# Nanobody mutants against exodeoxyribonuclease 7 small subunit

Target, exodeoxyribonuclease 7 small subunit: MTELTYEQALEKLDQKLRELEEGRLSLEDSLKAVDEARAYLKVCQDRLEAAQARIEVRGEPAAPVAAESEAPF

Starting nanobody binder, numbered sequentially along the chain: EVQLVESGGGLVQPGGSLRLSCAASGGTSDSTISGWFRQAPGKEREFVAAIFRGFGLTAYADSVKGRFTISADNSKNTAYLQMNSLKPEDTAVYYCAKPNSGYSFDWGQGTLVTVSS

Modelled complex:
Amino acid sequence: MTELTYEQALEKLDQKLRELEEGRLSLEDSLKAVDEARAYLKVCQDRLEAAQARIEVRGEPAAPVAAESEAPF
Amino acid sequence: EVQLVESGGGLVQPGGSLRLSCAASGGTSDSTISGWFRQAPGKEREFVAAIFRGFGLTAYADSVKGRFTISADNSKNTAYLQMNSLKPEDTAVYYCAKPNSGYSFDWGQGTLVTVSS
């Protein structure tokens, strides 16, 4: 089982799309390329969503700014 | 099982435009890919365009880039191919295709586009 990174999947997607668009594939290979492109797109999306979830940590961390206390810290 | 019906084909002069539609029906699950292929007389069916819905990505054969635009309307389960600046070499039967759950593609019956003066 090969697990691709976002960058690896994006590179493979780009390659498949170029092959498809050049018009040198047979019908059968064109259909395979479309399906493989979908698969790589899914990997890209899953990796991006996972990365976004880590970045979008719950918004509010902190102690309230309950009127700065009269004492400094 | 998906049933695909193409429409919009016809006779048009060089430089003209046509808009093809591919309506899907038949109680299938949603598909993120809609594709168009074409077959000129005596030639193998070749790729024209695809849209990967939900990803915002489209792909076009180099021979049609800048002239054809694929789009989709999810509320109508319909994909469209806008064909502008048509040339005689675009004459073909145009087929839409969608992948199905059997790791194969469903095809429509085809719609004929003839570009001639």

All structures and all effects of sequence changes were computed predictions, not measurements.

## 1. Position 55

The mutant with F to I at position 55 was predicted to bind about as well as the starting design, which remained the running best. In CDR2, F55 had rested against target L41 and Q45. Isoleucine kept only L41, suggesting that the hydrophobic contact mattered more than the reach to Q45.

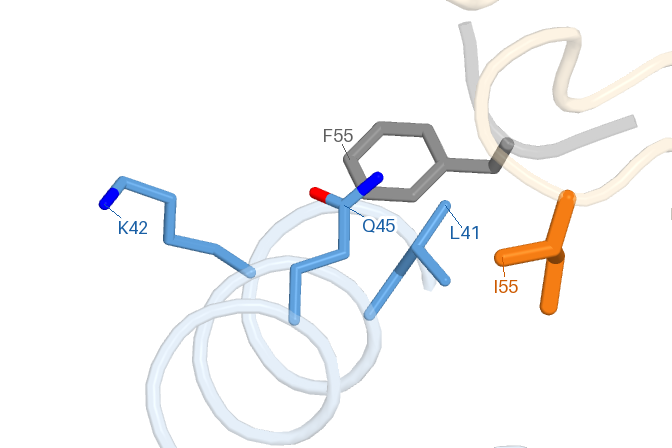
F to I at position 55 beside target L41, K42 and Q45, with the old side chain gray, the new one orange and target residues blue. Dashes in these pictures mark polar contacts in a single prediction; only those that persist from model to model count as bonds in the text.

## 2. Positions 33, 54, 55 and 105

Four edits, I to L at position 33, G to R at 54, F to L at 55 and F to G at 105, were together predicted to be detrimental to binding and were dropped. No reliable complex emerged. Glycine removed the CDR3 ring that had covered target L31 and V34, a plausible but unisolated cause.

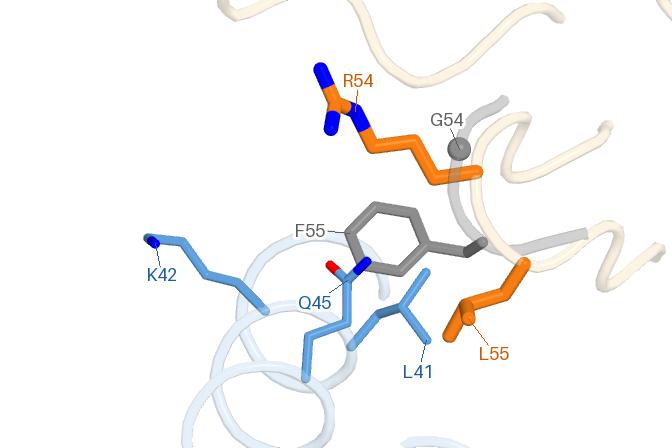
The edits at positions 54 and 55, with target L41, K42 and Q45.

## 3. Position 52

The binder was changed from F to V at position 52, with no net effect on predicted binding, and the edit was not kept. The CDR2 ring had lain against target L17, A37 and L41; valine met L13, L17 and L41. Binder I33, F55 and P99 picked up target A37, L10 and V34, respectively, perhaps compensating for the smaller side chain.

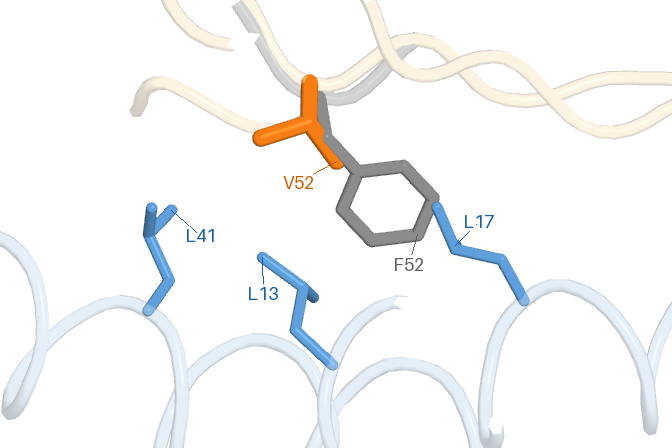
F to V at position 52, with target L13, L17 and L41 and the old binder laid onto the new pose.

## 4. Positions 33, 52, 54 and 55

This mutant combined I to L at position 33, F to Y at 52, G to A at 54 and F to G at 55. It was predicted to destabilize binding strongly and was discarded. Its placement on the target was uncertain. Adding a hydroxyl at a hydrophobic contact and removing the ring beside target L41 could each have contributed.

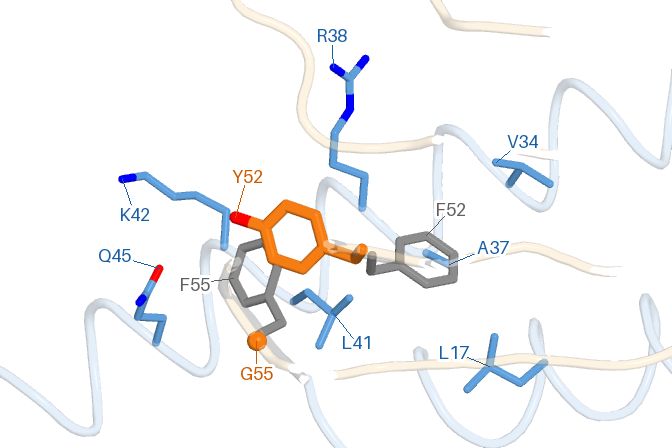
The edits at positions 52 and 55 on the earlier pose, with target L17, A37, L41 and Q45.

## 5. Position 105

When F to Y at position 105 was introduced, predicted binding improved, and the mutant became the running best. Phenylalanine in CDR3 had covered target L31 and V34. Tyrosine stayed against L31 and hydrogen-bonded to its backbone. That bond probably outweighed the loss of the V34 contact and of binder P99's contact with target R38.

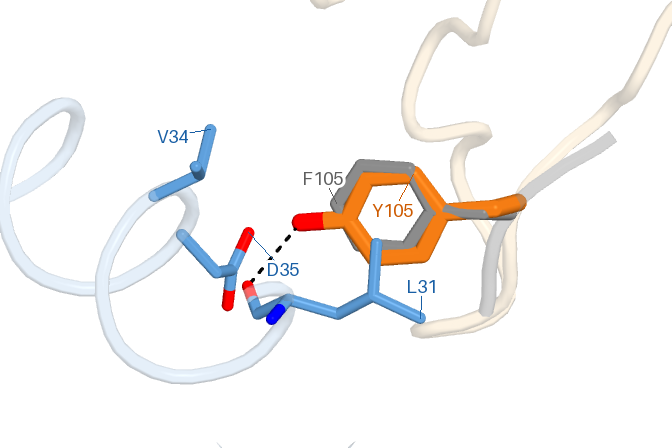
F to Y at position 105, with target L31, V34 and D35.

## 6. Positions 33, 58, 59 and 105

With I to T at position 33, T to V at 58, A to L at 59 and Y to V at 105, predicted binding suffered greatly, and none was kept. The model found no dependable pose. Valine could not reproduce the tyrosine's hydrogen bond to target L31, and threonine made the CDR1 contact with target V34 and R38 more polar; their effects could not be separated.

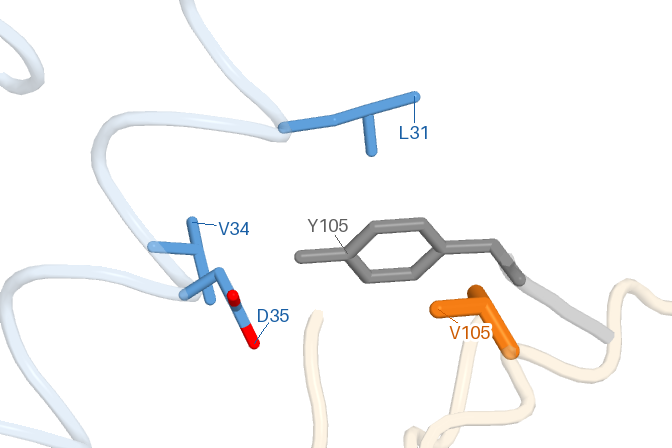
Y to V at position 105 on the earlier pose, with target L31, V34 and D35.

## 7. Positions 30, 31, 52 and 58

The mutant with D to E at position 30, S to N at 31, F to L at 52 and T to I at 58 was a weaker predicted binder than the running best and was set aside. Binder F52 had spanned target L17, V34, A37, R38 and L41, whereas leucine only grazed L17, A37 and L41. The pose shifted, and framework E44 lost its packing and hydrogen bond with target L27. Since valine had been tolerated at 52, losing the ring was not a sufficient explanation.

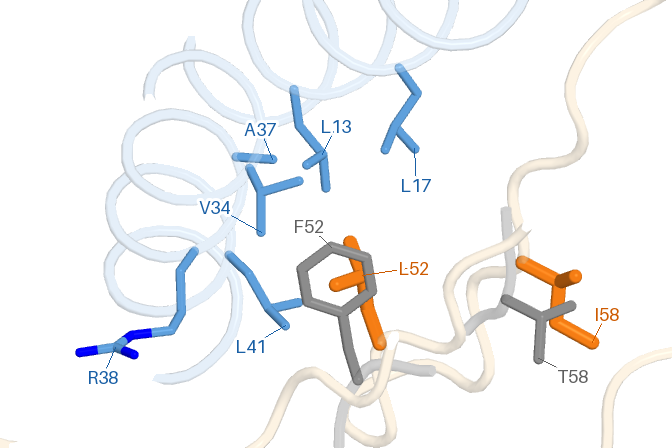
The edits at positions 52 and 58, with target L17, V34, A37, R38 and L41.

## 8. Positions 30, 31, 55 and 59

For predicted binding, the combination of D to E at position 30, S to T at 31, F to Y at 55 and A to I at 59 was neutral, and the running best stood. Y55 matched phenylalanine's contacts with target L41, K42 and Q45. Binder I59 reached beyond target E21 to L17 and L20, but neighboring Y60 lost its backbone hydrogen bond to E21, possibly cancelling the gain.

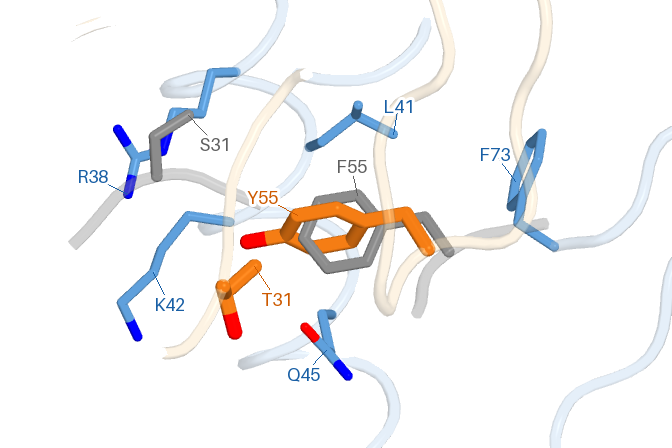
The edits at positions 31 and 55, with target R38, L41, K42 and Q45.

## 9. Positions 52, 58 and 105

The binder received F to Y at position 52, T to R at 58 and Y to V at 105. Severe impairment of binding was predicted, and the mutant was dropped. No trustworthy pose was obtained. Binder T58 had made no lasting contact, so suspicion fell on the added hydroxyl near target L17 and A37 and the lost bond to target L31.

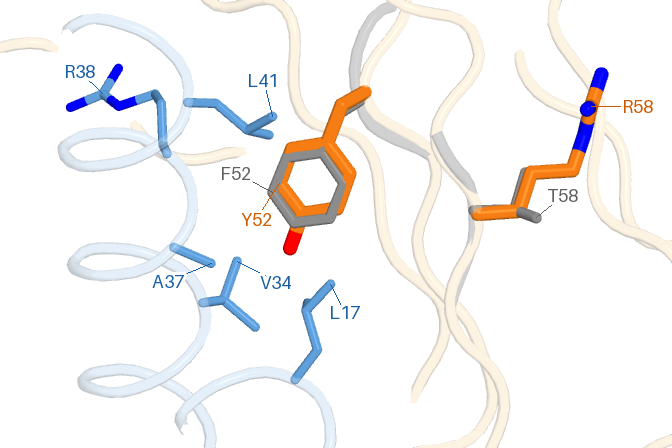
The edits at positions 52 and 58 on the earlier pose, with target L17, V34, A37 and L41.

## 10. Positions 54, 55 and 103

This mutant carried G to R at position 54, F to W at 55 and Y to G at 103. It was predicted to stabilize binding and became the running best. Binder W55 lay against target R38, L41 and K42, exchanging phenylalanine's Q45 contact for R38. A broad indole suits the aliphatic stems of arginine and lysine. Positions 54 and 103 made no persistent contact before or after, making tryptophan the likeliest contributor, although it was not tested alone.

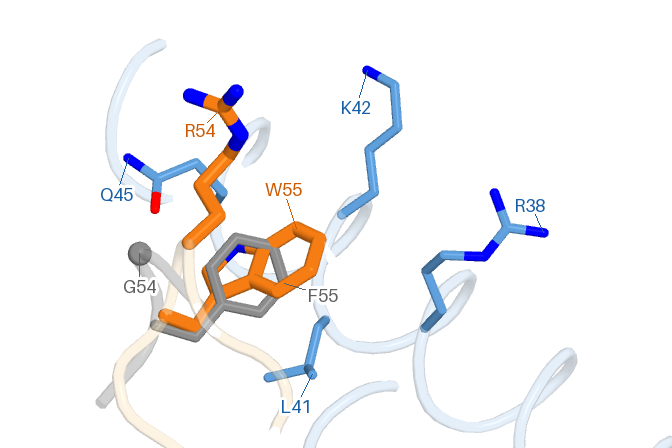
The edits at positions 54 and 55, with target R38, L41, K42 and Q45.

## 11. Positions 52, 57 and 105

When F to Y at position 52, L to I at 57 and Y to L at 105 were introduced, predicted binding weakened sharply, and the edits were discarded. The complex could not be modelled with confidence. All three altered established contacts: binder F52 and L57 had shared target L17 and L41, and Y105 had hydrogen-bonded to target L31 and D35, which a leucine side chain cannot do.

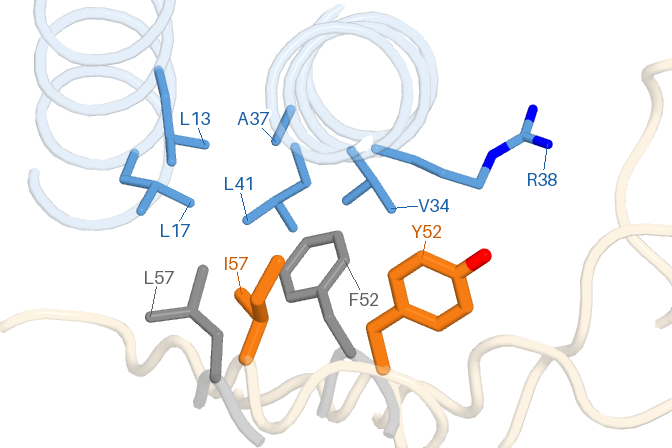
The edits at positions 52 and 57 on the earlier pose, with target L13, L17 and L41.

## 12. Positions 30, 32, 55 and 104

With D to S at position 30, T to S at 32, W to F at 55 and S to N at 104, predicted binding suffered heavily, and the running best was retained. Phenylalanine met target L41 and Q45 but gave up tryptophan's R38 and K42 contacts, and binder position 32 lost a faint contact with R38. This supported a role for W55, though the contacts did not fully explain so large a loss.

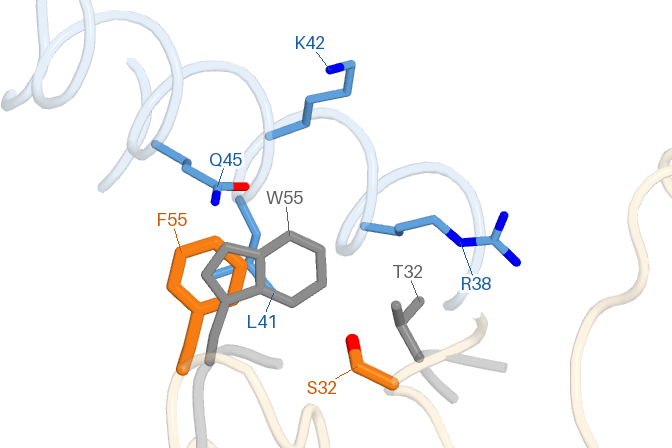
The edits at positions 32 and 55, with target R38, L41, K42 and Q45.

## 13. Position 101

The mutant with S to Q at position 101 was predicted to bind on a par with the running best and was not adopted. Neither side chain at this CDR3 position engaged the target steadily, consistent with one polar residue replacing another in solvent.

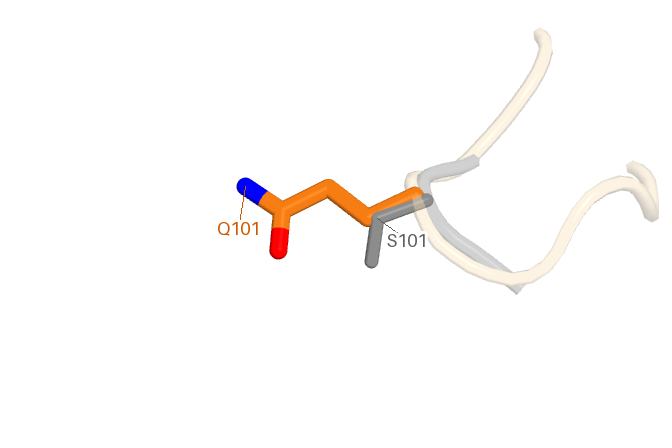
S to Q at position 101, with no target residue near enough to draw.

## 14. Position 99

For predicted binding, P to L at position 99 was neutral, leaving the running best unchanged. Proline in CDR3 had no stable contact, whereas leucine settled against target V34, D35 and R38, and the backbone of binder N100 hydrogen-bonded to R38. Binder Y105, however, lost its packing and hydrogen bond with target D35, so gains and losses may have balanced.

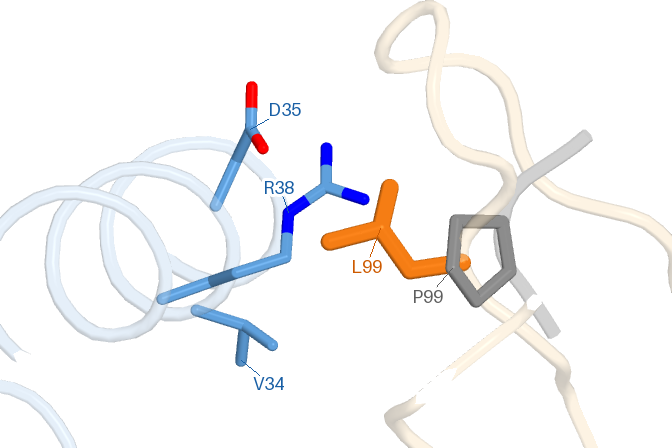
P to L at position 99, with target V34, D35 and R38.

## 15. Positions 32, 34, 99 and 101

The binder was changed by T to S at position 32, S to T at 34, P to L at 99 and S to Q at 101. Predicted binding was enhanced, and this became the running best. Binder L99 and N100 made the same contacts as in mutant 14, and Q101 brushed target R38. Binder Y105 again lost target D35, and F52 lost R38.

The edits at 99 and 101 had each been neutral alone, and binder S32 and T34 made no steady contact. The contacts therefore left the gain unexplained; the edits may have jointly adjusted CDR1 and CDR3.

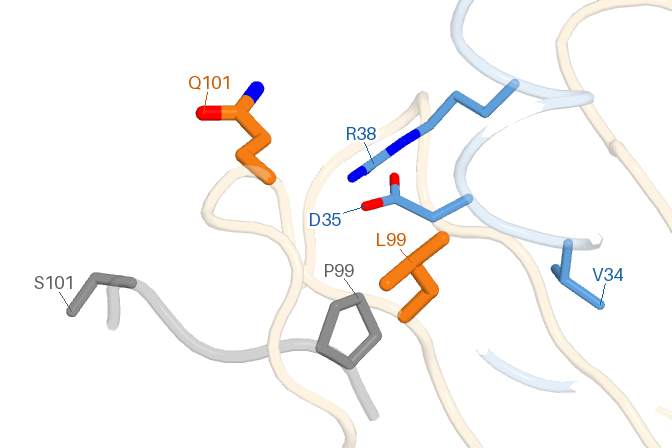
The edits at positions 99 and 101, with target V34, D35 and R38.

## 16. Position 52

This mutant carried F to Q at position 52, which was predicted to be strongly destabilizing for binding and was not kept. No credible pose remained. Phenylalanine had covered target L17, V34, A37 and L41, a nonpolar patch that presumably offered an amide no hydrogen-bonding partner. Given the earlier tolerance of valine, polarity seemed more costly than reduced size.

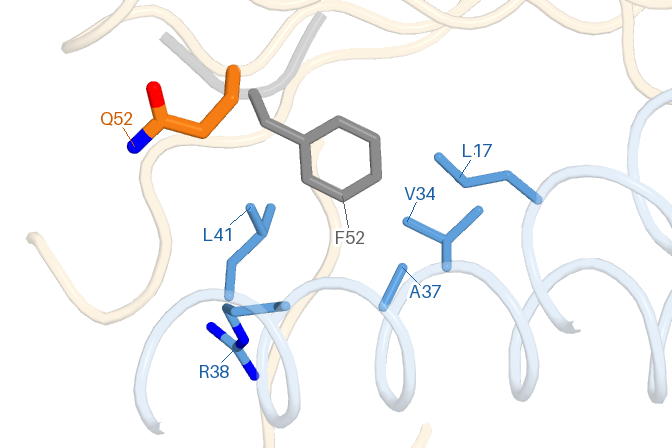
F to Q at position 52 on the earlier pose, with target L17, V34, A37 and L41.

## 17. Position 33

When I to W at position 33 was introduced, predicted binding weakened greatly, and the edit was dropped. Isoleucine in CDR1 had rested against target R38, but the mutant could not be placed reliably. The indole was probably too bulky for this site, despite being accommodated near the same arginine from binder position 55.

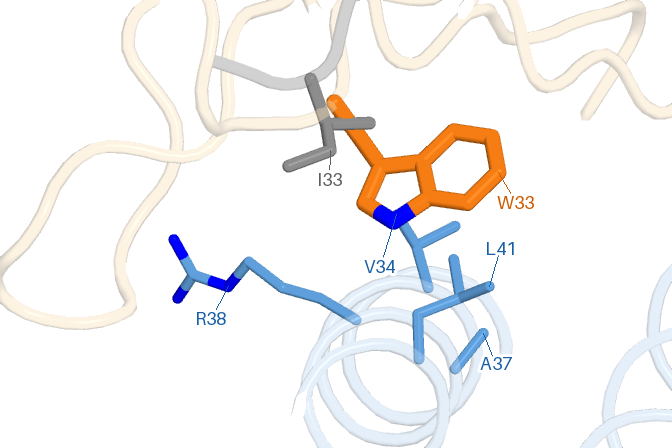
I to W at position 33 on the earlier pose, with target V34, A37, R38 and L41.

## 18. Positions 52, 55, 103 and 105

With F to L at position 52, W to Y at 55, G to A at 103 and Y to S at 105, predicted binding suffered severely, and the running best stood. No convincing pose was found. Three aromatic contacts had shrunk at once: binder F52 on the hydrophobic patch, W55 along target R38, L41 and K42, and Y105 on target L31. No single edit could be blamed.

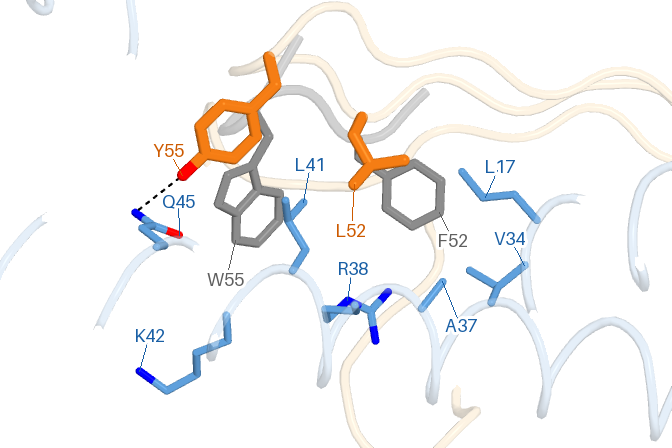
The edits at positions 52 and 55, with target L17, V34, A37, R38, L41 and K42.

## Final design and what the predictions favored

The overall best was mutant 15, which also carried the edits of mutants 5 and 10. Its predicted binding was far better than that of the starting design, although its modelled interface was only moderately confident.

Final sequence: EVQLVESGGGLVQPGGSLRLSCAASGGTSDSSITGWFRQAPGKEREFVAAIFRRWGLTAYADSVKGRFTISADNSKNTAYLQMNSLKPEDTAVYYCAKLNQGGSYDWGQGTLVTVSS

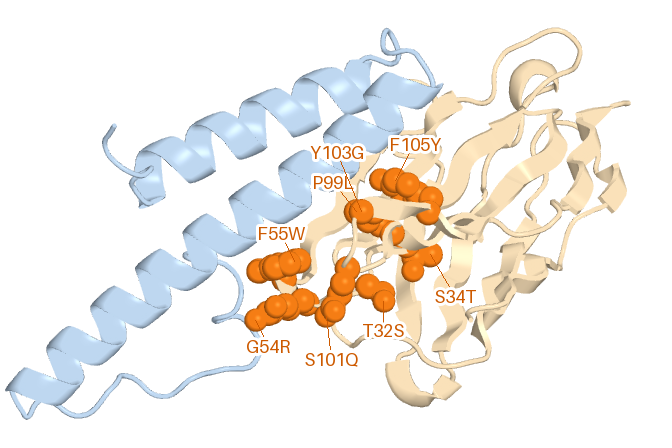
The final complex, with the target pale blue, the binder pale orange and side chains differing from the start as orange spheres.

The predictions favored hydrophobic coverage of the target's helices, edged with hydrogen bonds. Binder position 52 needed a nonpolar side chain over target L17, V34, A37 and L41, with binder L57 alongside on L13, L17 and L41. Tyrosine at binder position 105, which both covered target L31 and bonded to its backbone, gave the only gain isolated to one edit. Tryptophan at 55 and leucine at 99 were favored around target R38, each only in combination with other edits. In the final model, binder R54 and W55 also hydrogen-bonded to target Q45.

The unedited framework carried much of the rest. Binder F37, R45, F47 and W107 together covered target L20, L27 and L31, while binder Y60, D62 and K65 held target E21 through backbone hydrogen bonds and a salt bridge.

The predictions disfavored glutamine at binder position 52 and tryptophan at 33. Every mutant with tyrosine at 52, a nonaromatic residue at 105, or leucine or threonine at 33 also fared worse, although those edits were never tested alone.